Mutations of a minibinder against a Methylobacterium DUF6894 domain-containing protein

The starting design was an 85-residue minibinder that laid two helices and their connecting loop across the strands of its target, a DUF6894 domain-containing protein from Methylobacterium. All structures and binding effects described here came from computation, not measurement.

Target sequence: MLRYFFDVHDSGPQFDDTGTELAGPDEAYAKAKSLLPDIASELIPTGGDQRMFMVLVRDENGHAVYSATLAFAGQRLQR

Starting binder sequence: NELKEILKKIVETLKRFVEETKEYGEEFIEKYPDNEDIKKLVKKEVKKAKQFFKEQLEKLRELFKSLGGDKEVEELIEKLLKLLQ

The two are predicted to dock like this:
């Protein structure tokens, strides 16, 4: 098992000091790709019409191994 | 007319995303100032996001031209494209 750290930025940074034990880098990539949509699905319904999310994945040696960005833009059409 | 107003709001939204992309990237880099791997990867991710926004702005420019154009919107798009270079 290897430990990976998932830093997230949604309207402010949330730095991961705990980490998650995973079998390897493919599992870390998969977790990052599920984490962003999960966070977005939680926060977009109760927030504003424009949201951006970023994730940075670090391994236990401090090396960056993955990053991703998710952007949401809604438009209100008023009479 | 209504379509132009929708497009103007989309351009204003992309402006916020351009600003947030720079801000989010800088905050990751500032957290890990001595880590060159993180700096390089975050800068690449920010560059990819900026390229995506540039492509969306160029598509919107073409849509506005097909609708007869709009001087105010054209100036905003041009300003944003310069920020993305």
């Amino acid at each position: 098992m290897l430990r990976y750290f998932f830093d997230v930025h949604d309207s402010g940074p949330q730095f991961d000091d705990t980490g998650t034990e995973l079998a390897g880098p493919d599992e870390a990539y998969a977790k990052a790709k599920s984490l962003l949509p999960d966070i977005a699905s939680e926060l977009i319904p109760t927030g504003g019409d424009q949201r951006m999310f970023m994730v940075l994945v670090r391994d236990e040696n401090g090396h960056a191994v993955y990053s991703a960005t998710l952007a949401f833009a809604g438009q209100r059409l008023q009479r | 007319n209504e379509l132009k107003e929708i497009l103007k709001k989309i351009v204003e939204t992309l402006k916020r995303f351009v600003e947030e992309t720079k801000e989010y990237g800088e905050e990751f880099i500032e957290k890990y100032p001595d880590n060159e791997d993180i700096k390089k990867l975050v800068k690449k991710e920010v560059k990819k996001a900026k390229q995506f926004f540039k492509e969306q702005l160029e598509k919107l420019r073409e849509l506005f031209k097909s609708l007869g154009g709009d001087k105010e919107v054209e100036e905003l798009i041009e300003k944003l494209l310069k920020l993305l270079q």

On the binder's first helix, Phe17 and Tyr24 flanked target Met52, and Phe28 lay against target Asp7, Phe15, Met54 and Leu56. Binder Tyr32, in the loop, hydrogen-bonded to target Asp7 and Arg58, and Glu45, on the second helix, to target Ser67 and Thr69. Each candidate carried binder mutations and was compared with the baseline, the best design up to that point.

The Phe28His candidate was predicted to underperform the baseline. It yielded no reliable pose, but a smaller, more polar ring probably suited the hydrophobic patch of target Phe15, Met54 and Leu56 less well.

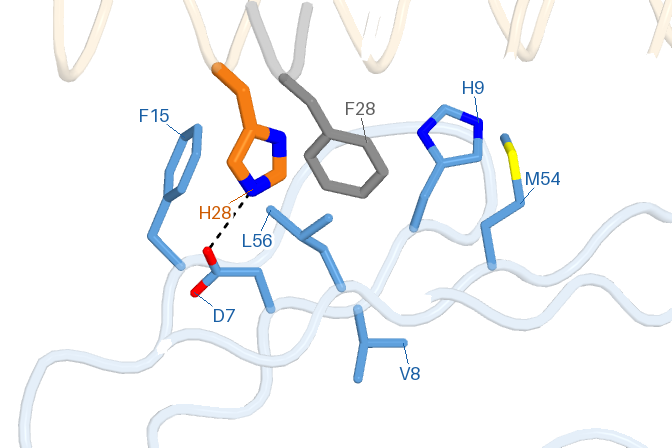
Phe28His is shown near target Phe15, Met54 and Leu56, with the old side chain gray, the new one orange and target residues blue. Dashes in these pictures mark polar contacts in a single prediction; the description keeps to bonds found in a majority of the models.

Phe17Leu with Tyr24Ile was likely neutral for binding, and the baseline stood. Leu17 kept target Gln50, Met52 and Ala71 but no longer reached Phe72 or Ala73. Ile24 still met target His9, Met52 and Met54, without tyrosine's hydrogen bond to the Met52 backbone. Aliphatic packing apparently sufficed at both positions.

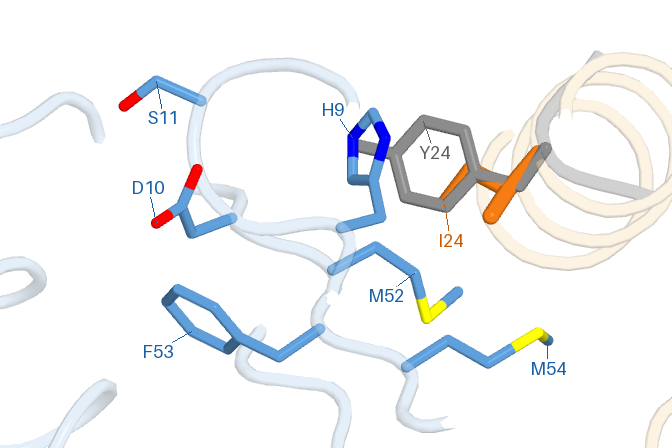
Tyr24Ile is shown with target His9, Met52 and Met54.

With Asp37Ser, the predicted interface was better than the baseline's, and the mutation was kept. Near the start of the second helix, aspartate had only grazed target His63 and Ala64. Serine rested against His63 and hydrogen-bonded to the Ala64 backbone, while binder Leu41 gained target Val65. A small, uncharged side chain seemed to fit this loop more closely.

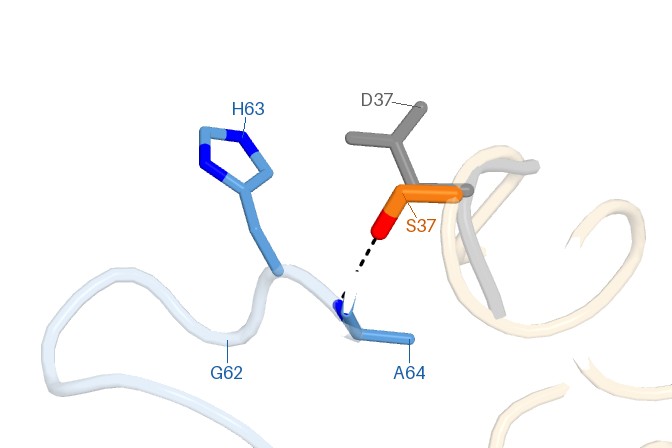
Asp37Ser is shown with target Gly62, His63 and Ala64.

The candidate combining Thr21Ala and Tyr24Phe was expected to bind less well than the baseline. Its placement was too uncertain to read contacts. Phenylalanine lacked the hydroxyl for hydrogen bonds to the backbone of target Asp10 and Met52, but so had the tolerated isoleucine. Shrinking residue 21 beside target Met52 may have contributed.

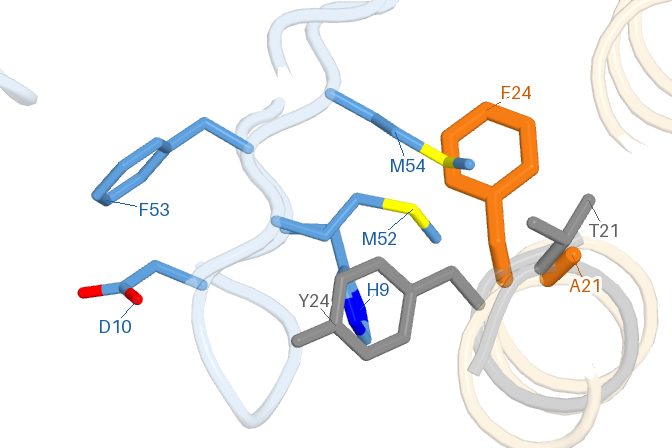
Tyr24Phe and Thr21Ala are shown with target His9, Met52 and Met54.

Glu2Phe, Tyr24Ile and Ile38Val together were likely beneficial, and all three were carried forward. Phe2 made no lasting contact where glutamate had brushed target Gln78. Ile24 again traded hydrogen bonds for packing alone, and Val38 kept target Leu56 but released Arg58 and Ala64. Binder Glu20 gained target Met52, while Val42 and Glu45 lost contacts. These changes did not explain the gain.

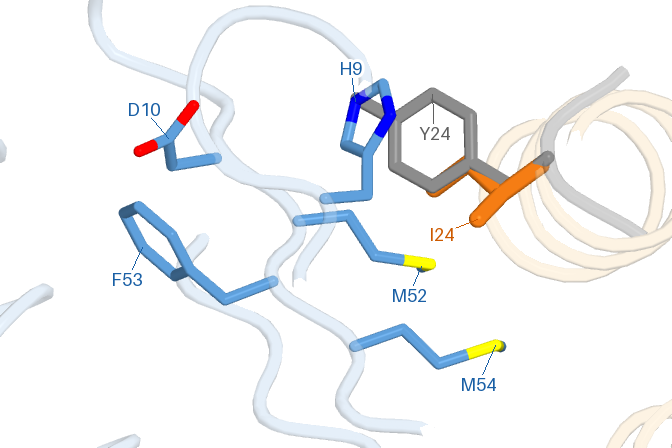
Tyr24Ile is shown with target His9, Asp10, Met52 and Met54.

For Arg16Gly with Phe28Met, the computed interface was far worse than the baseline's, with no dependable pose. Glycine removed a side chain that had leaned on target Gln50 and may have loosened the first helix. Methionine replaced the flat ring over target Phe15 and Leu56 with a flexible chain. Either could have been responsible.

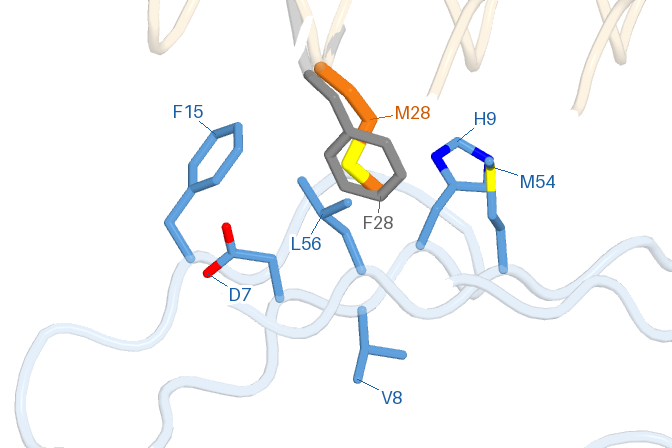
Phe28Met is shown with target Phe15, Met54 and Leu56.

The Phe17Tyr and Tyr32Pro candidate fell far below the baseline in predicted binding and could not be placed with confidence. Tyrosine brought a hydroxyl to the nonpolar site of target Met52, Ala71 and Ala73. Proline could not reproduce Tyr32's hydrogen bonds to target Asp7 and Arg58, and may have reshaped the binder's loop.

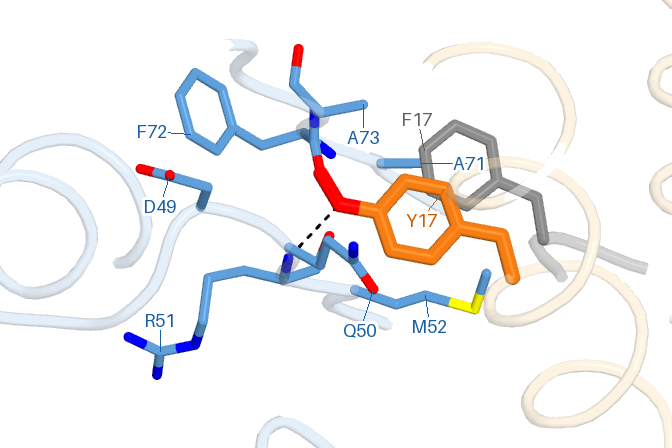
Phe17Tyr is shown with target Met52, Ala71 and Ala73.

Phe17Tyr, Tyr32Phe and Glu45Pro were likely detrimental as a set and were discarded. Tyr17 exchanged target Ala73 for Thr69. Phe32 preserved the ring's packing but lost the hydrogen bonds to target Asp7 and Arg58. Pro45, a poor helix former, lost those to target Ser67 and Thr69. Removing polar anchors at two sites plausibly accounted for the decline.

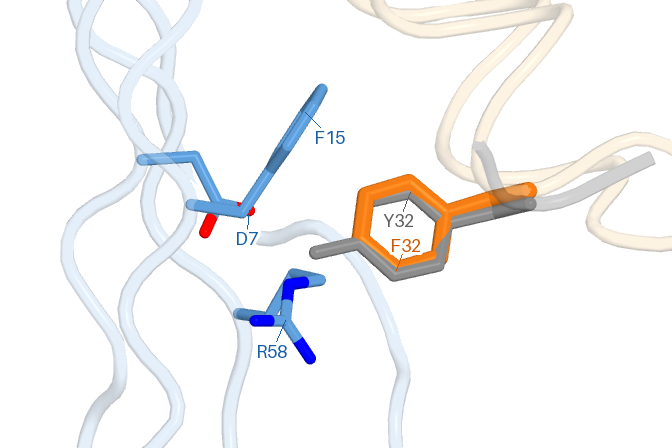
Tyr32Phe is shown with target Asp7, Phe15 and Arg58.

With Thr21Ile, Leu41Val and Glu45His, the interface was likely better, and this candidate became the baseline. Ile21 packed against target Met52 and Thr69, whereas threonine had only skimmed Met52 and Met54. Val41 kept target Ala64 but gave up Tyr66. His45 preserved the hydrogen bonds to target Ser67 and Thr69 and added contact with Ala68, and binder Phe28 gained target Val8. Fuller packing with the polar anchors intact was a possible explanation.

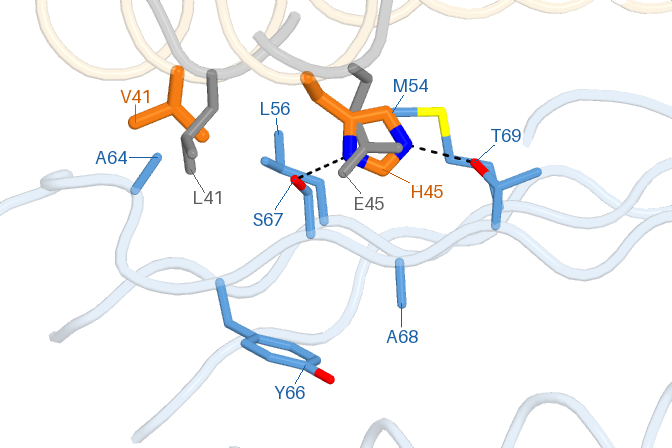
Glu45His and Leu41Val are shown with target Ala64, Tyr66, Ser67, Ala68 and Thr69.

The Lys9Asp and Val38Asn candidate was predicted to underperform the baseline by a wide margin. Asp9 added a hydrogen bond to target Gln75, and Asn38 bonded to the backbone of target Gly62 and Ala64. However, valine's packing against target Leu56 and Arg58 disappeared, as did binder Ser37's hydrogen bond. The new polar contacts apparently did not make up for those they displaced.

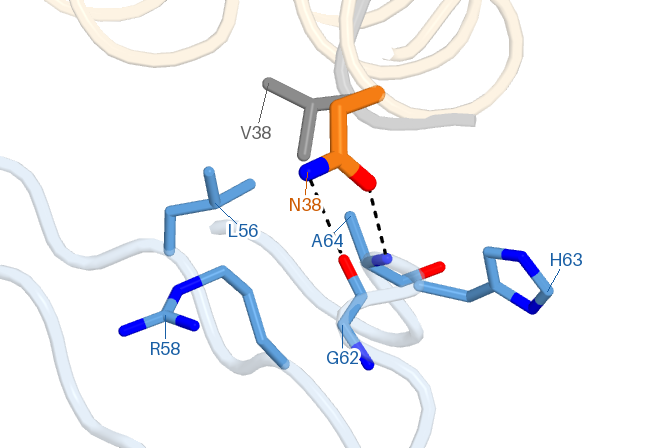
Val38Asn is shown with target Leu56, Arg58, Gly62 and Ala64.

Phe2Val, Glu20Phe and Phe28Arg were together likely detrimental to binding. The pose shifted, and Val2 scarcely reached target Leu77. Phe20 spread beyond target Met52, from which binder Ile21 and Ile24 withdrew. Arg28 left the hydrophobic patch to hydrogen-bond with target His9 and the backbone of Asp10 and Ser11, again suggesting that vacating this patch was costly.

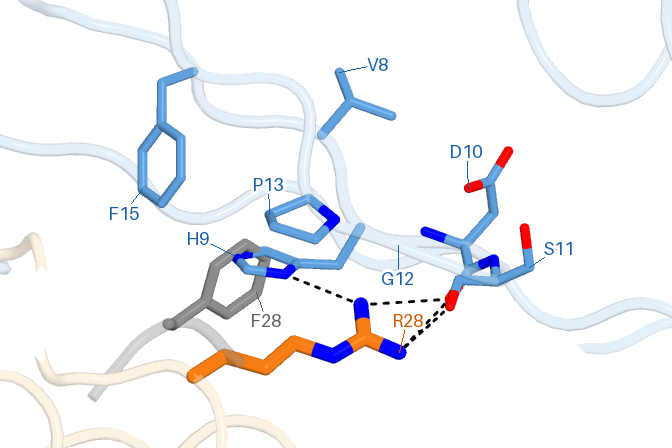
Phe28Arg is shown with target His9, Asp10, Ser11 and Phe15.

For Lys9Gly, Glu20Gln and Glu27Thr, the predicted interface was about equal to that of the baseline, which was retained. Gly9 lost most contact with target Gln75, and Gln20 stayed on target Met52. Thr27 kept target Pro13 but dropped the hydrogen bond to His9, and binder Phe28 lost target Val8. The lost contacts seemed dispensable in this combination.

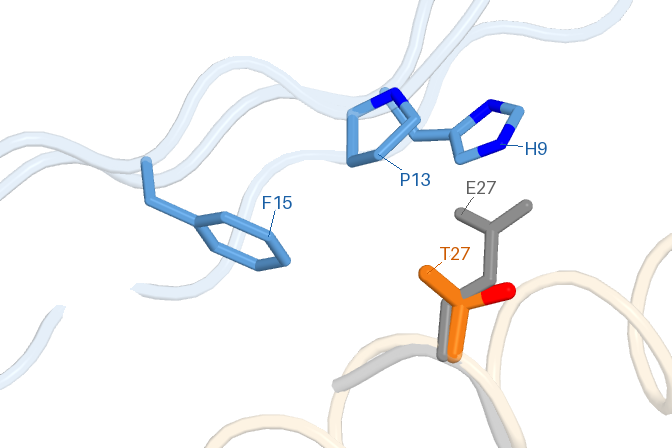
Glu27Thr is shown with target His9, Pro13 and Phe15.

The candidate with Phe17Tyr and Phe28His trailed the baseline in modelled binding. Tyr17 lost target Gln50 but hydrogen-bonded to the backbone of Phe72 and Ala73. His28 lost target Val8 and Met54, and binder Ile21 lost target Thr69. The thinner packing at position 28 agreed with the result for Phe28His alone, so the tyrosine's own effect remained unclear.

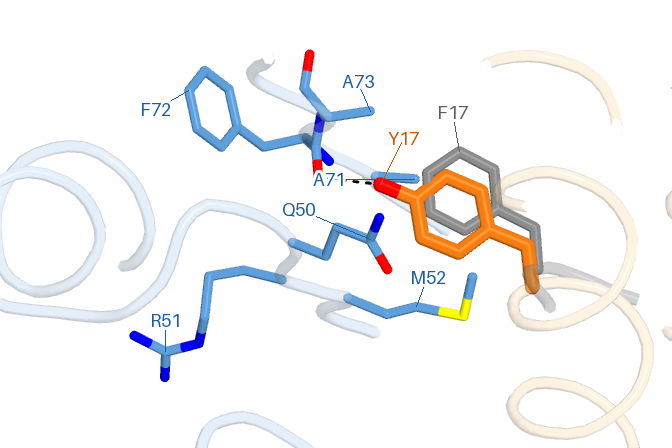
Phe17Tyr is shown with target Gln50, Met52, Phe72 and Ala73.

Ile10Arg with Glu20Leu was likely beneficial, and both were adopted. Arg10, like isoleucine, made only glancing contact with target Gln75. Leu20 put a nonpolar side chain against target Met52 in place of a charged one. Binder Phe53 also reached that methionine and Thr13 gained target Gln50, although Ile21 lost target Thr69. A more hydrophobic enclosure of Met52 may have helped.

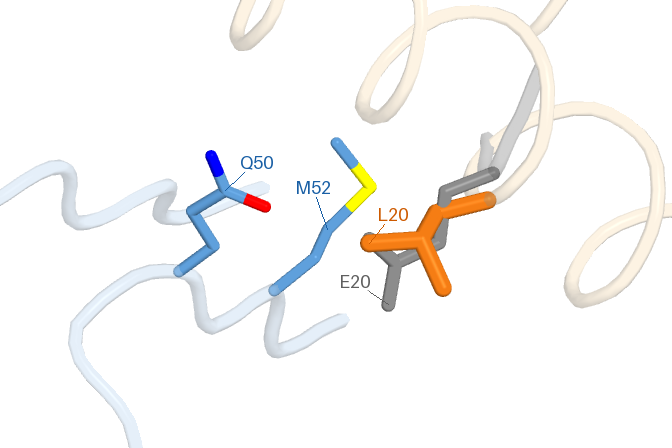
Glu20Leu is shown with target Gln50 and Met52.

With Glu27Asp and Phe53Leu, the interface was likely worse than the baseline's. Asp27 kept the hydrogen bond to target His9, but Leu53 no longer held contact with target Met52. Binder Phe2 lost target Leu77, and Phe28 exchanged target Val8 for His9. Uncovering Met52 was a plausible cause, though neither mutation was tested alone.

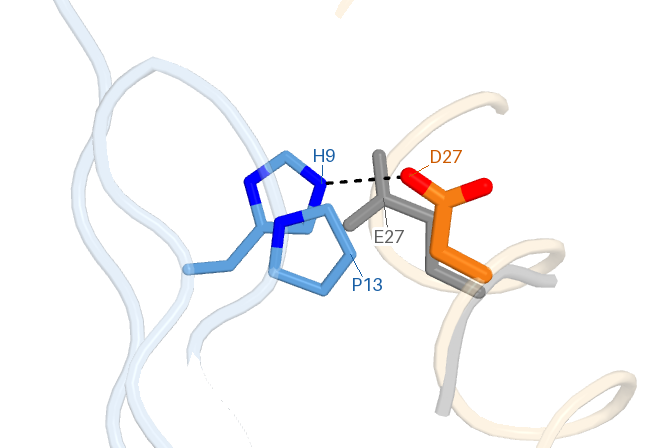
Glu27Asp is shown with target His9 and Pro13.

The Leu20Met and Phe64Leu candidate was predicted to outperform the baseline and replaced it. The longer, flexible Met20 stayed on target Met52 and also reached Arg51. Binder position 64 had no persistent target contact before or after, so any contribution from it was presumably indirect.

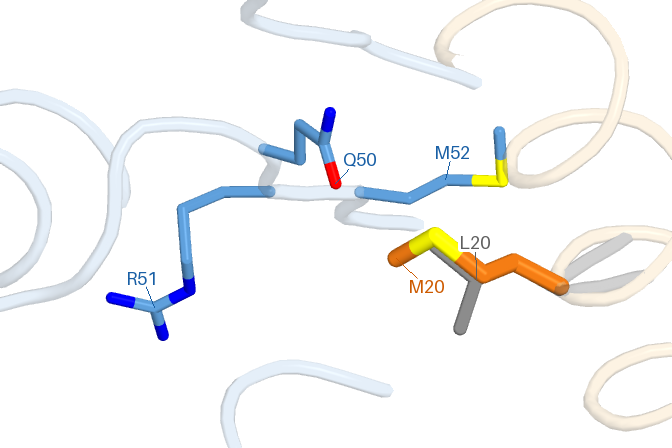
Leu20Met is shown with target Gln50, Arg51 and Met52.

This last candidate was the best overall, with a confidently modelled interface and far better predicted binding than the starting design.

Final binder sequence: NFLKEILKKRVETLKRFVEMIKEIGEEFIEKYPDNESVKKVVKKHVKKAKQFFKEQLEKLRELLKSLGGDKEVEELIEKLLKLLQ

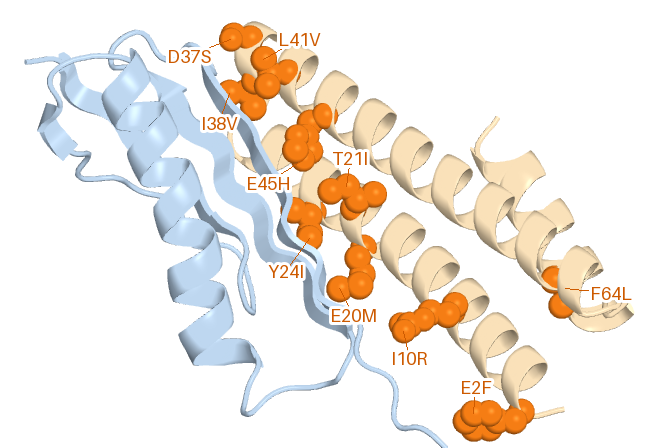
The final complex is shown with the target pale blue, the binder pale orange and side chains that differ from the start as orange spheres.

Overall, the predictions favored hydrophobic cover over the target's strands, bordered by hydrogen bonds. Target Met52 was best served by nonpolar side chains at binder positions 17, 20, 21, 24 and 53, and the patch of target Phe15, Met54 and Leu56 by Phe28, with valine nearby at position 38. The favored polar anchors were binder Tyr32 for target Asp7 and Arg58, Ser37 for the target Ala64 backbone, and His45 for target Ser67 and Thr69. Binder positions 9 and 27 appeared more forgiving. The predictions argued against replacing Phe28 and, less firmly because the mutations came in groups, against proline at 32 or 45, glycine at 16, a smaller residue at 53, and trading nonpolar packing at 38 for hydrogen bonds.